Biochemist: The target is HxsD, a His-Xaa-Ser system protein from Bacteroidales, or possibly one domain of it: MTDFRKIAENFIRFSVDTQIYNDTVISKVLYWLTDSYLISRNTSTDTIQSIELKKKEGIFIQEEIDQLERKLNQDFIDYKVRDIVGQETHNIRDILYVKAFANNDEFEDYMLTGE

The starting binder is a nanobody, numbered sequentially along its chain: QVQLQESGGGLVQAGGSLRLSCAASGSTFGINAMGWYRQAPGKEREFVAGITRLGITIYADSVKGRFTISRDNAKNTVYLQMNSLKPEDTAVYYCAVGFVIVIGLRSLPEEDFDYWGQGTQVTVSS

Folding the sequences together gives this model.
Amino acid sequence: MTDFRKIAENFIRFSVDTQIYNDTVISKVLYWLTDSYLISRNTSTDTIQSIELKKKEGIFIQEEIDQLERKLNQDFIDYKVRDIVGQETHNIRDILYVKAFANNDEFEDYMLTGE
Amino acid sequence: QVQLQESGGGLVQAGGSLRLSCAASGSTFGINAMGWYRQAPGKEREFVAGITRLGITIYADSVKGRFTISRDNAKNTVYLQMNSLKPEDTAVYYCAVGFVIVIGLRSLPEEDFDYWGQGTQVTVSS
Repeated sequence: MTDFRKIAENFIRFSVDTQIYNDTVISKVLYWLTDSYLISRNTSTDTIQSIELKKKEGIFIQEEIDQLERKLNQDFIDYKVRDIVGQETHNIRDILYVKAFANNDEFEDYMLTGE
Repeated sequence: QVQLQESGGGLVQAGGSLRLSCAASGSTFGINAMGWYRQAPGKEREFVAGITRLGITIYADSVKGRFTISRDNAKNTVYLQMNSLKPEDTAVYYCAVGFVIVIGLRSLPEEDFDYWGQGTQVTVSS
């Protein structure tokens, strides 16, 4: 019994393109699933990670699988966007700190205009 | 187990159209990814198009704009509408289904498919 790629009554598997979703994004999405599922992460190829979710109680019905597909797709996009925004705003925050230290008298102006 | 029945192949002139169908029967609970591969003589089997249960579609670059994949979840059937056919589209077309949910993939690896049809020949003459 060496290849369980099918949905069993109490577990499912999904594949993620790691060139699109880095490990940080994957980990954040999976964190919120740990309340309901036992999670196993495996590397399928250099660019694909295979993840198994085992229900802690009961068996899957089709509606649950459909809801999980929707949730996974939404969450991966959401955390990918958050990851991009966090990286892109880093330089802006650094520039604002430099301006604050260089012009102490402008601190009030920045607080009123920068927010 | 799952049985796949393909239909719709045949001989067509370049510029023509064909519609392939593949119906899944048997133990179909949990089928998610459905798709099509093709293999021309002397070439490796290649991905053509795939679709998830939610209707998310994935196409190989060589067929984008010409082929449209769709599915009917109530019938467990996947379709491939092939327009503007070219001689290089000549191949055996294989239907495949998998139970894996796919996230962000640009193509579906063969390893994500659990059951395969026997193939249907598509021949495009010039």

How does it sit?

Structural biologist: Every structure and binding effect here is computed, not measured. The binder's CDR3 pairs backbone to backbone with a target strand, through I101 and I103, while CDR1 and CDR2 lie against the target helix carrying Q62, D66 and E69. Each variant is compared with the reference, the best design so far.

Biochemist: Take R to Y at position 53 and F to R at 99. Binder R53 touches target Q62 and salt-bridges D66; F99 grazes target R13. Would this be a step backward?

Structural biologist: Yes, predicted binding worsens sharply, with no reliable pose. Losing the salt bridge and putting arginine near target R13 could both hurt.

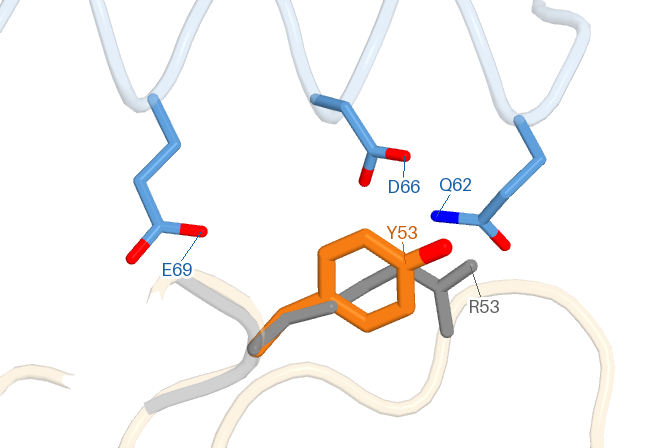
R to Y at 53, overlaid on the reference pose near target Q62, D66 and E69, with old side chains gray, new ones orange and target residues blue. Throughout, dashed lines are the polar contacts of just the one model drawn; the description keeps to bonds found in a majority of the models.

Biochemist: Try V to L at 102 and D to N at 112. The valine skims target S15 and N73; the aspartate salt-bridges R13 and hydrogen-bonds S15. Is that likely to strengthen predicted binding?

Structural biologist: Yes, likely, so this becomes the reference. L102 still only skims, and N112 keeps just the hydrogen bond, while binder V100 gains target S15. That salt bridge seems dispensable.

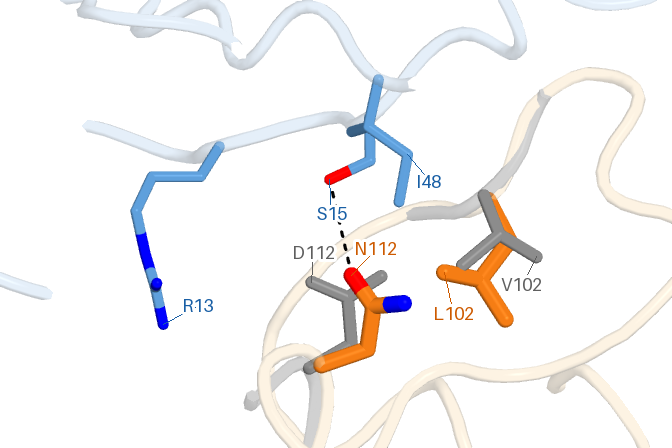
D to N at 112 and V to L at 102, with target R13, S15 and I48.

Biochemist: What do L to R at 102 and I to Y at 103 do to binding? L102 makes little contact, but I103 bonds to the target backbone at S15 and D17 and nestles among V16, Y21, L72, N73 and F76.

Structural biologist: They greatly weaken predicted binding, leaving no trustworthy pose. Tyrosine may overfill that largely hydrophobic pocket, though the arginine could contribute.

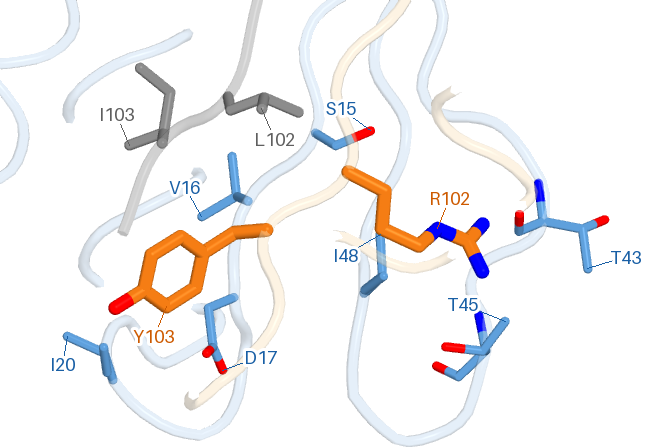
I to Y at 103 and L to R at 102, overlaid on the reference pose near target S15, V16 and D17.

Biochemist: Would R to Y at 53 with V to F at 100 be a setback? The arginine pairs with target D66, and the valine rests on R13, F14 and S15.

Structural biologist: Yes, a large predicted one. Y53 retains only Q62, and F100 only R13. Tyrosine cannot replace the charge, and phenylalanine may be too bulky beside the strand.

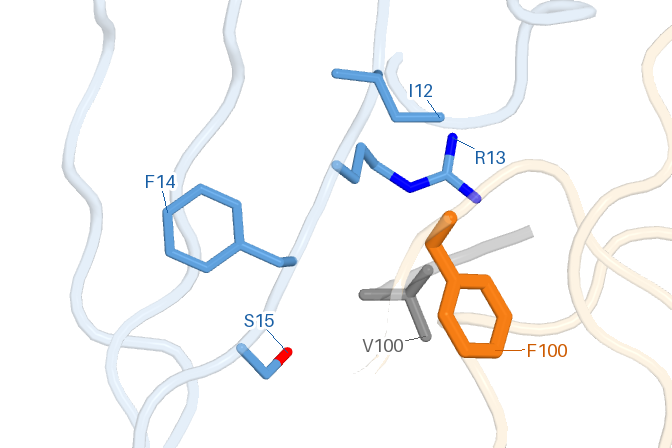
V to F at 100, with target R13, F14 and S15.

Biochemist: Consider L to I at 54, V to T at 100 and L to I at 108. L54 contacts target E69 and R70, V100 lies along the strand, and L108 has no steady partner. Is binding predicted to strengthen?

Structural biologist: Yes, and all three carry forward. I54 adds target D66, T100 keeps valine's contacts, and I108 stays free. A snugger fit on the helix may explain it, but no swap is isolated.

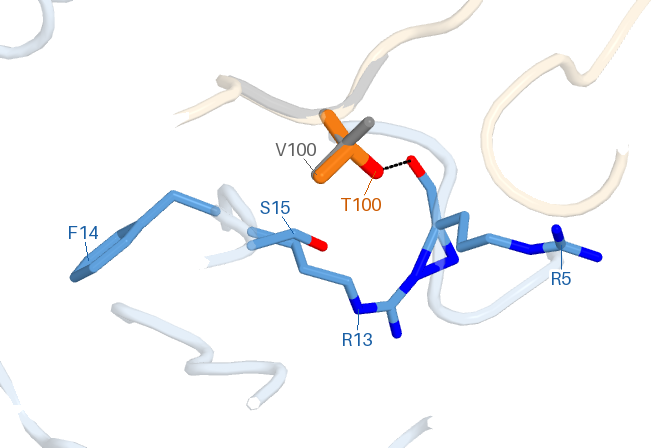
V to T at 100, with target R13, F14 and S15.

Biochemist: What about I to F at 103, in the target pocket, and G to L at 104, which brushes target D17, I20 and Y21?

Structural biologist: Predicted binding weakens drastically. F103 reaches target F14 but loses Y21, L72 and the backbone bonds, and L104 finds no partner. The added bulk probably pries the strands apart.

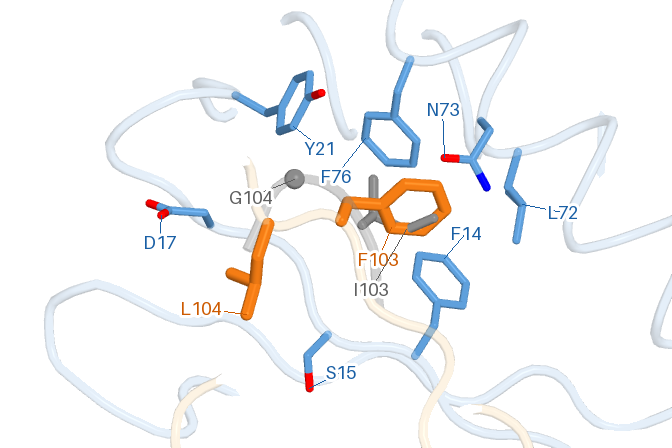
I to F at 103 and G to L at 104, with target S15, D17, Y21 and F76.

Biochemist: Would I to R at 103 and L to Y at 105 be a step backward? The isoleucine fills the pocket, and the leucine covers target V16 and D17.

Structural biologist: Yes, a long one in the prediction, and no dependable pose emerges. Burying a charge among hydrophobic residues is a plausible cause.

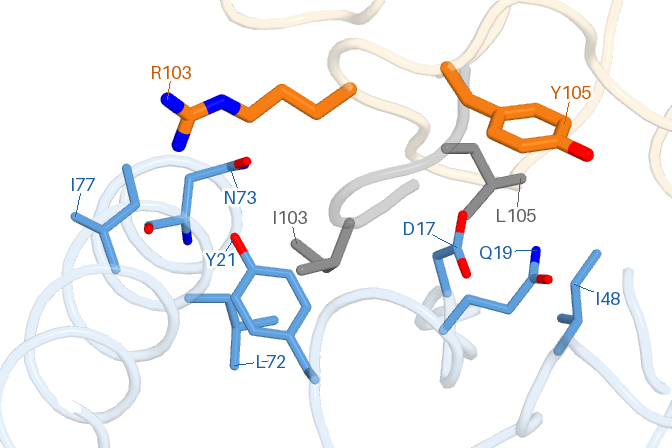
I to R at 103 and L to Y at 105, overlaid on the reference pose near target D17, Y21 and L72.

Biochemist: At those same sites, are I to L at 103 and L to R at 105 expected to strengthen binding?

Structural biologist: No, they are predicted to weaken it greatly. L103 touches target F14, L72, N73 and F76 but loses the backbone bonds, and R105 holds nothing steadily. Isoleucine's strand-favoring branched shape may matter, though the arginine confounds that reading.

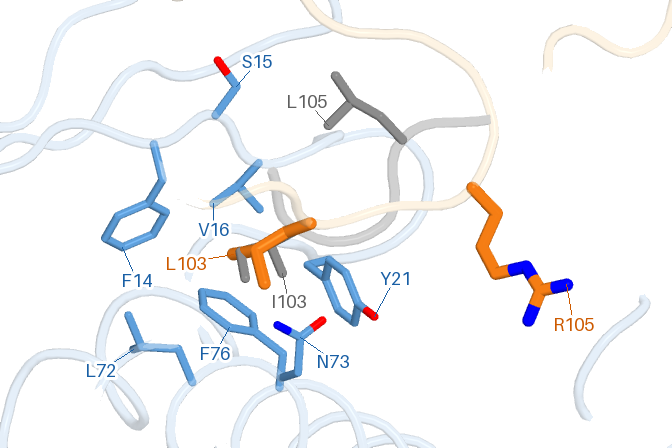
I to L at 103 and L to R at 105, with target V16, Y21, L72 and F76.

Biochemist: What do G to L at 30 and R to T at 53 do? The glycine's backbone hydrogen-bonds target Q62, and the arginine pairs with D66.

Structural biologist: They weaken predicted binding. The pose shifts, both interactions vanish, and binder F29 leaves target F60, I61 and Q62. Leucine may crowd the loop, and threonine is short and uncharged.

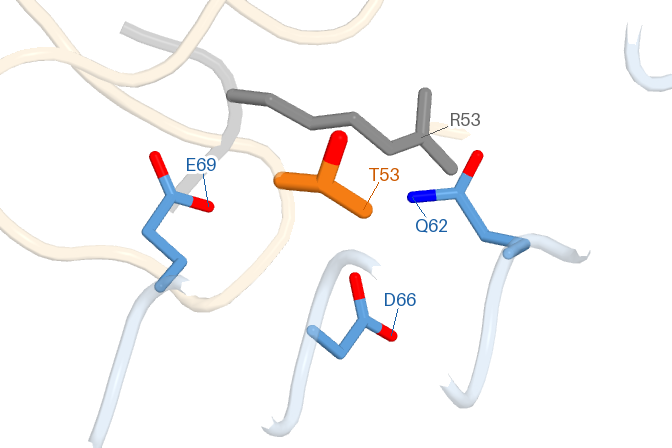
R to T at 53, with target Q62, D66 and E69.

Biochemist: Would A to I at 33 and N to L at 112 set us back? A33 has no steady target contact, and N112 now only grazes target S15.

Structural biologist: No, they are a predicted step forward, giving a new reference. I33 remains off the target, L112 brushes S15 and I48, and binder T100 trades some packing for hydrogen bonds to S15. The effect may be indirect, through loop positioning.

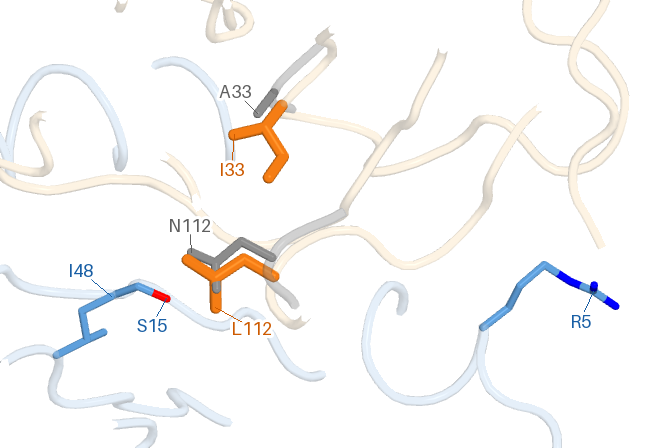
N to L at 112 and A to I at 33, with target R5, S15 and I48.

Biochemist: Are I to K at 103, in the pocket, and L to P at 112, on the fringe by target I48, likely to help?

Structural biologist: No, binding is expected to be far weaker, with no credible pose. Lysine would bury a charge, and proline may distort CDR3.

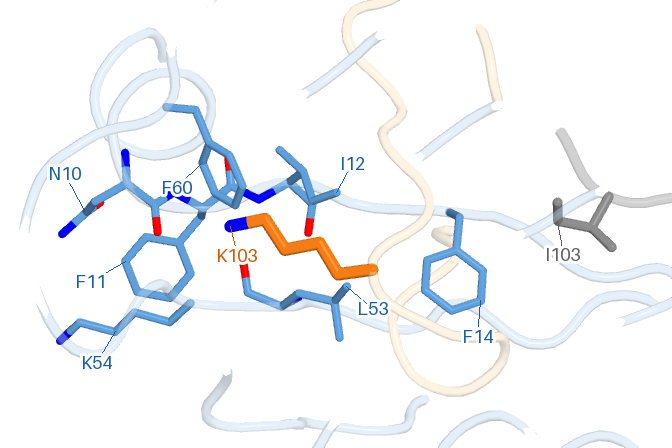
I to K at 103, overlaid on the reference pose, with target F11, I12 and F14.

Biochemist: What comes of I to Y at 101 and L to D at 102? I101 bonds to the target backbone at R13 and S15 and touches F14 and E69; L102 skims S15 and N73.

Structural biologist: A steep predicted loss, with the pose uncertain. Tyrosine may not fit between strand and helix, and aspartate is a poor strand former.

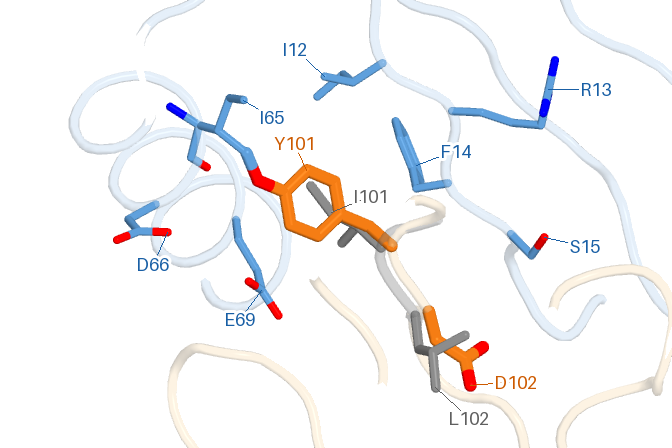
I to Y at 101 and L to D at 102, with target R13, F14, S15 and E69.

Biochemist: Would R to I at 53, I to R at 101 and L to D at 102 be a step backward? They replace target D66's partner and the same strand residues.

Structural biologist: Yes, predicted binding is much worse, without a convincing pose. Both helix and strand anchors are altered, so blame cannot be assigned.

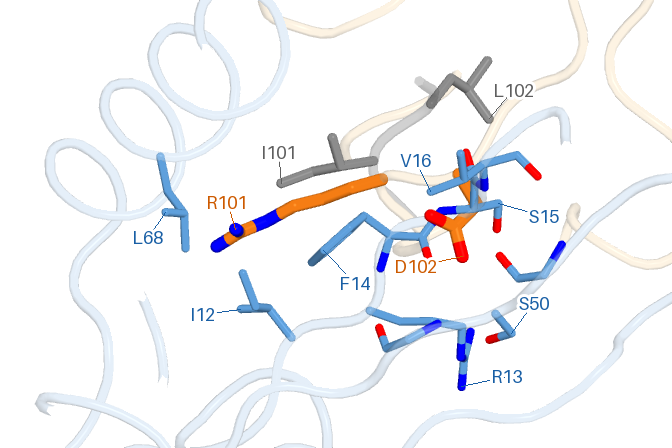
I to R at 101 and L to D at 102, overlaid on the reference pose near target R13, F14 and S15.

Biochemist: Is T to V at 100 with S to R at 107 likely to strengthen modelled binding? T100 hydrogen-bonds target R13 and S15; S107 has no steady partner.

Structural biologist: No, it's probably neutral, and the reference stands. V100 lies against R13, F14 and S15, and R107 stays free. Packing apparently compensates for the hydrogen bonds.

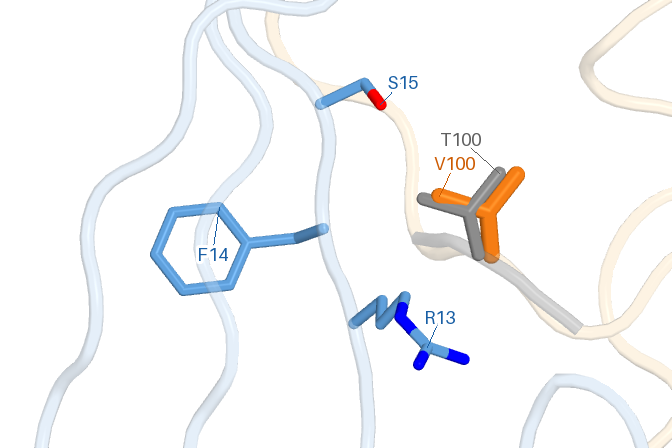
T to V at 100, with target R13, F14 and S15.

Biochemist: What do R to L at 53, T to I at 100 and L to T at 112 do? Those residues respectively pair with target D66, bond to the strand and brush I48.

Structural biologist: They weaken predicted binding severely. L53 touches D66 without a salt bridge, I100 contacts R13 and F14 without hydrogen bonds, and T112 loses contact. Since valine is tolerated at 100, I suspect the missing arginine.

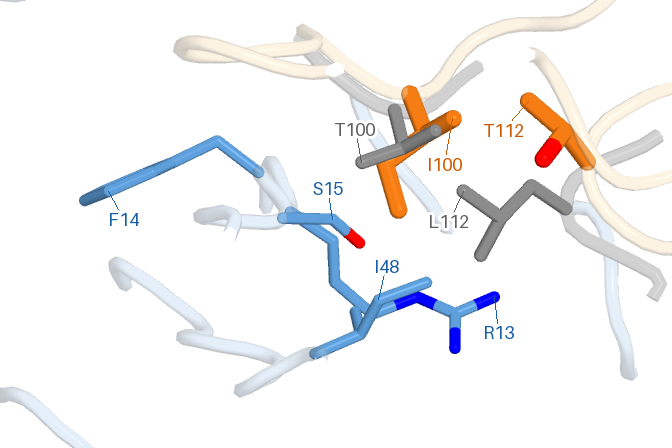
T to I at 100 and L to T at 112, with target R13, F14, S15 and I48.

Biochemist: Would F to Y at 99, L to V at 102 and L to Q at 105 cost us? F99 touches target A8, L102 skims S15 and N73, and L105 covers V16, D17 and I48.

Structural biologist: No, the prediction is more like standing still, so the reference remains. Y99 moves to target K6 and I7, V102 still skims, and Q105 merely grazes D17. These positions seem forgiving, unless gains and losses cancel.

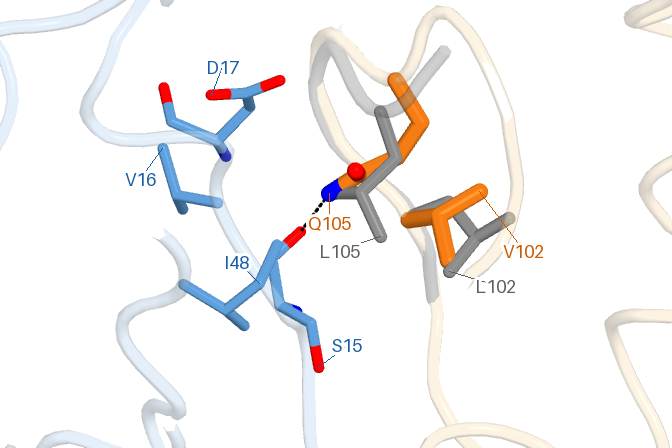
L to Q at 105 and L to V at 102, with target S15, V16, D17 and I48.

Biochemist: Is L to M at 105, over that same patch, with F to V at 113, which has no steady target contact, likely to help?

Structural biologist: No, the predicted effect is about neutral, and neither is kept. M105 retains leucine's contacts and adds target S15, while V113 stays clear. Methionine seems an equivalent hydrophobic cover.

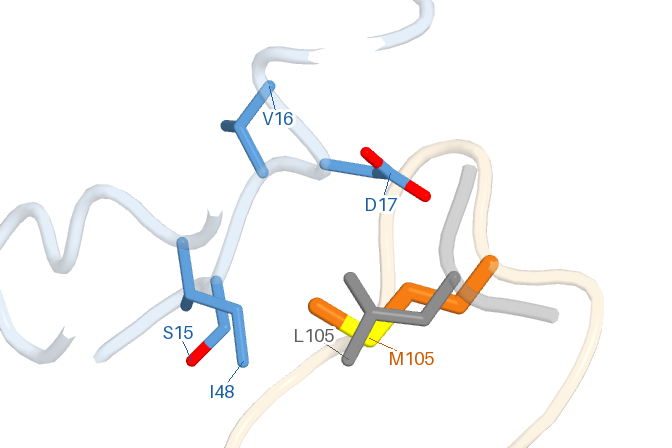
L to M at 105, with target S15, V16, D17 and I48.

Biochemist: What do T to E at 100 and I to V at 101 do? Both residues hydrogen-bond the target strand, and I101 also touches F14 and E69.

Structural biologist: They weaken predicted binding. Yet E100 gains a salt bridge to target R13, and V101 keeps isoleucine's partners. Binder N32 loses its bond to target E69, but the contacts don't fully explain the decline.

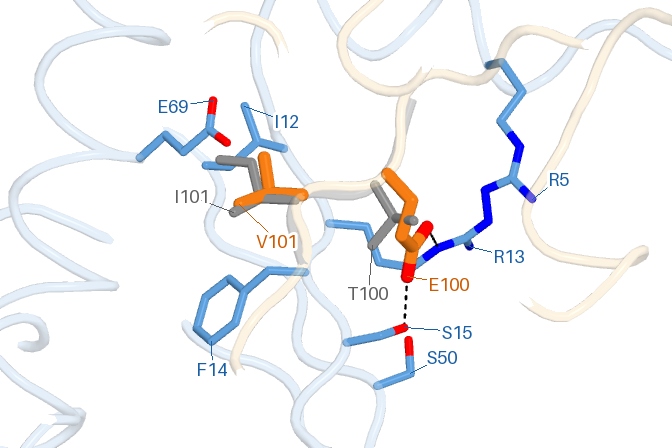
I to V at 101 and T to E at 100, with target R13, F14, S15 and E69.

Biochemist: Which design comes out best?

Structural biologist: The one carrying I33, I54, T100, L102, I108 and L112, predicted to bind far better than the start, with a confidently modelled interface: QVQLQESGGGLVQAGGSLRLSCAASGSTFGINIMGWYRQAPGKEREFVAGITRIGITIYADSVKGRFTISRDNAKNTVYLQMNSLKPEDTAVYYCAVGFTILIGLRSIPEELFDYWGQGTQVTVSS

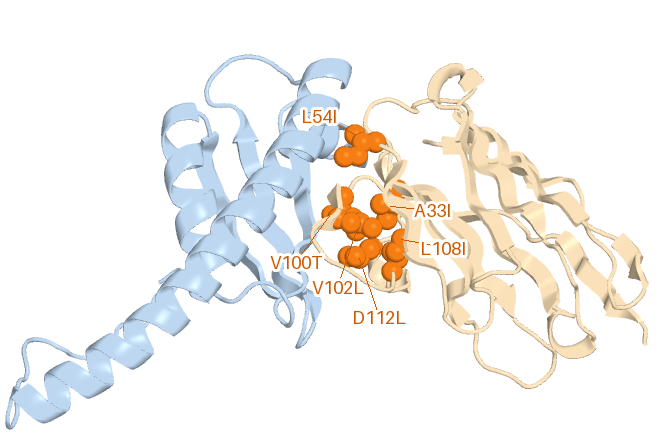
The final complex, with target pale blue, binder pale orange and side chains differing from the start as orange spheres.

Biochemist: So what does this target want?

Structural biologist: The predictions favor a CDR3 paired with the target strand from R13 to D17, with isoleucine at binder 101 and in the hydrophobic pocket at 103, and small, branched threonine or valine at 100. On the helix side, they favor binder F29 against target F60 to I65, G30 bonded to Q62, N32 and T52 bonded to E69, R53 paired with D66, and an aliphatic residue at 54. Binder 105 accepts leucine, methionine or glutamine, and 112 needs no charge. They argue against bulky or charged residues at 100, 101 and 103, and against losing R53, though those swaps always come with others.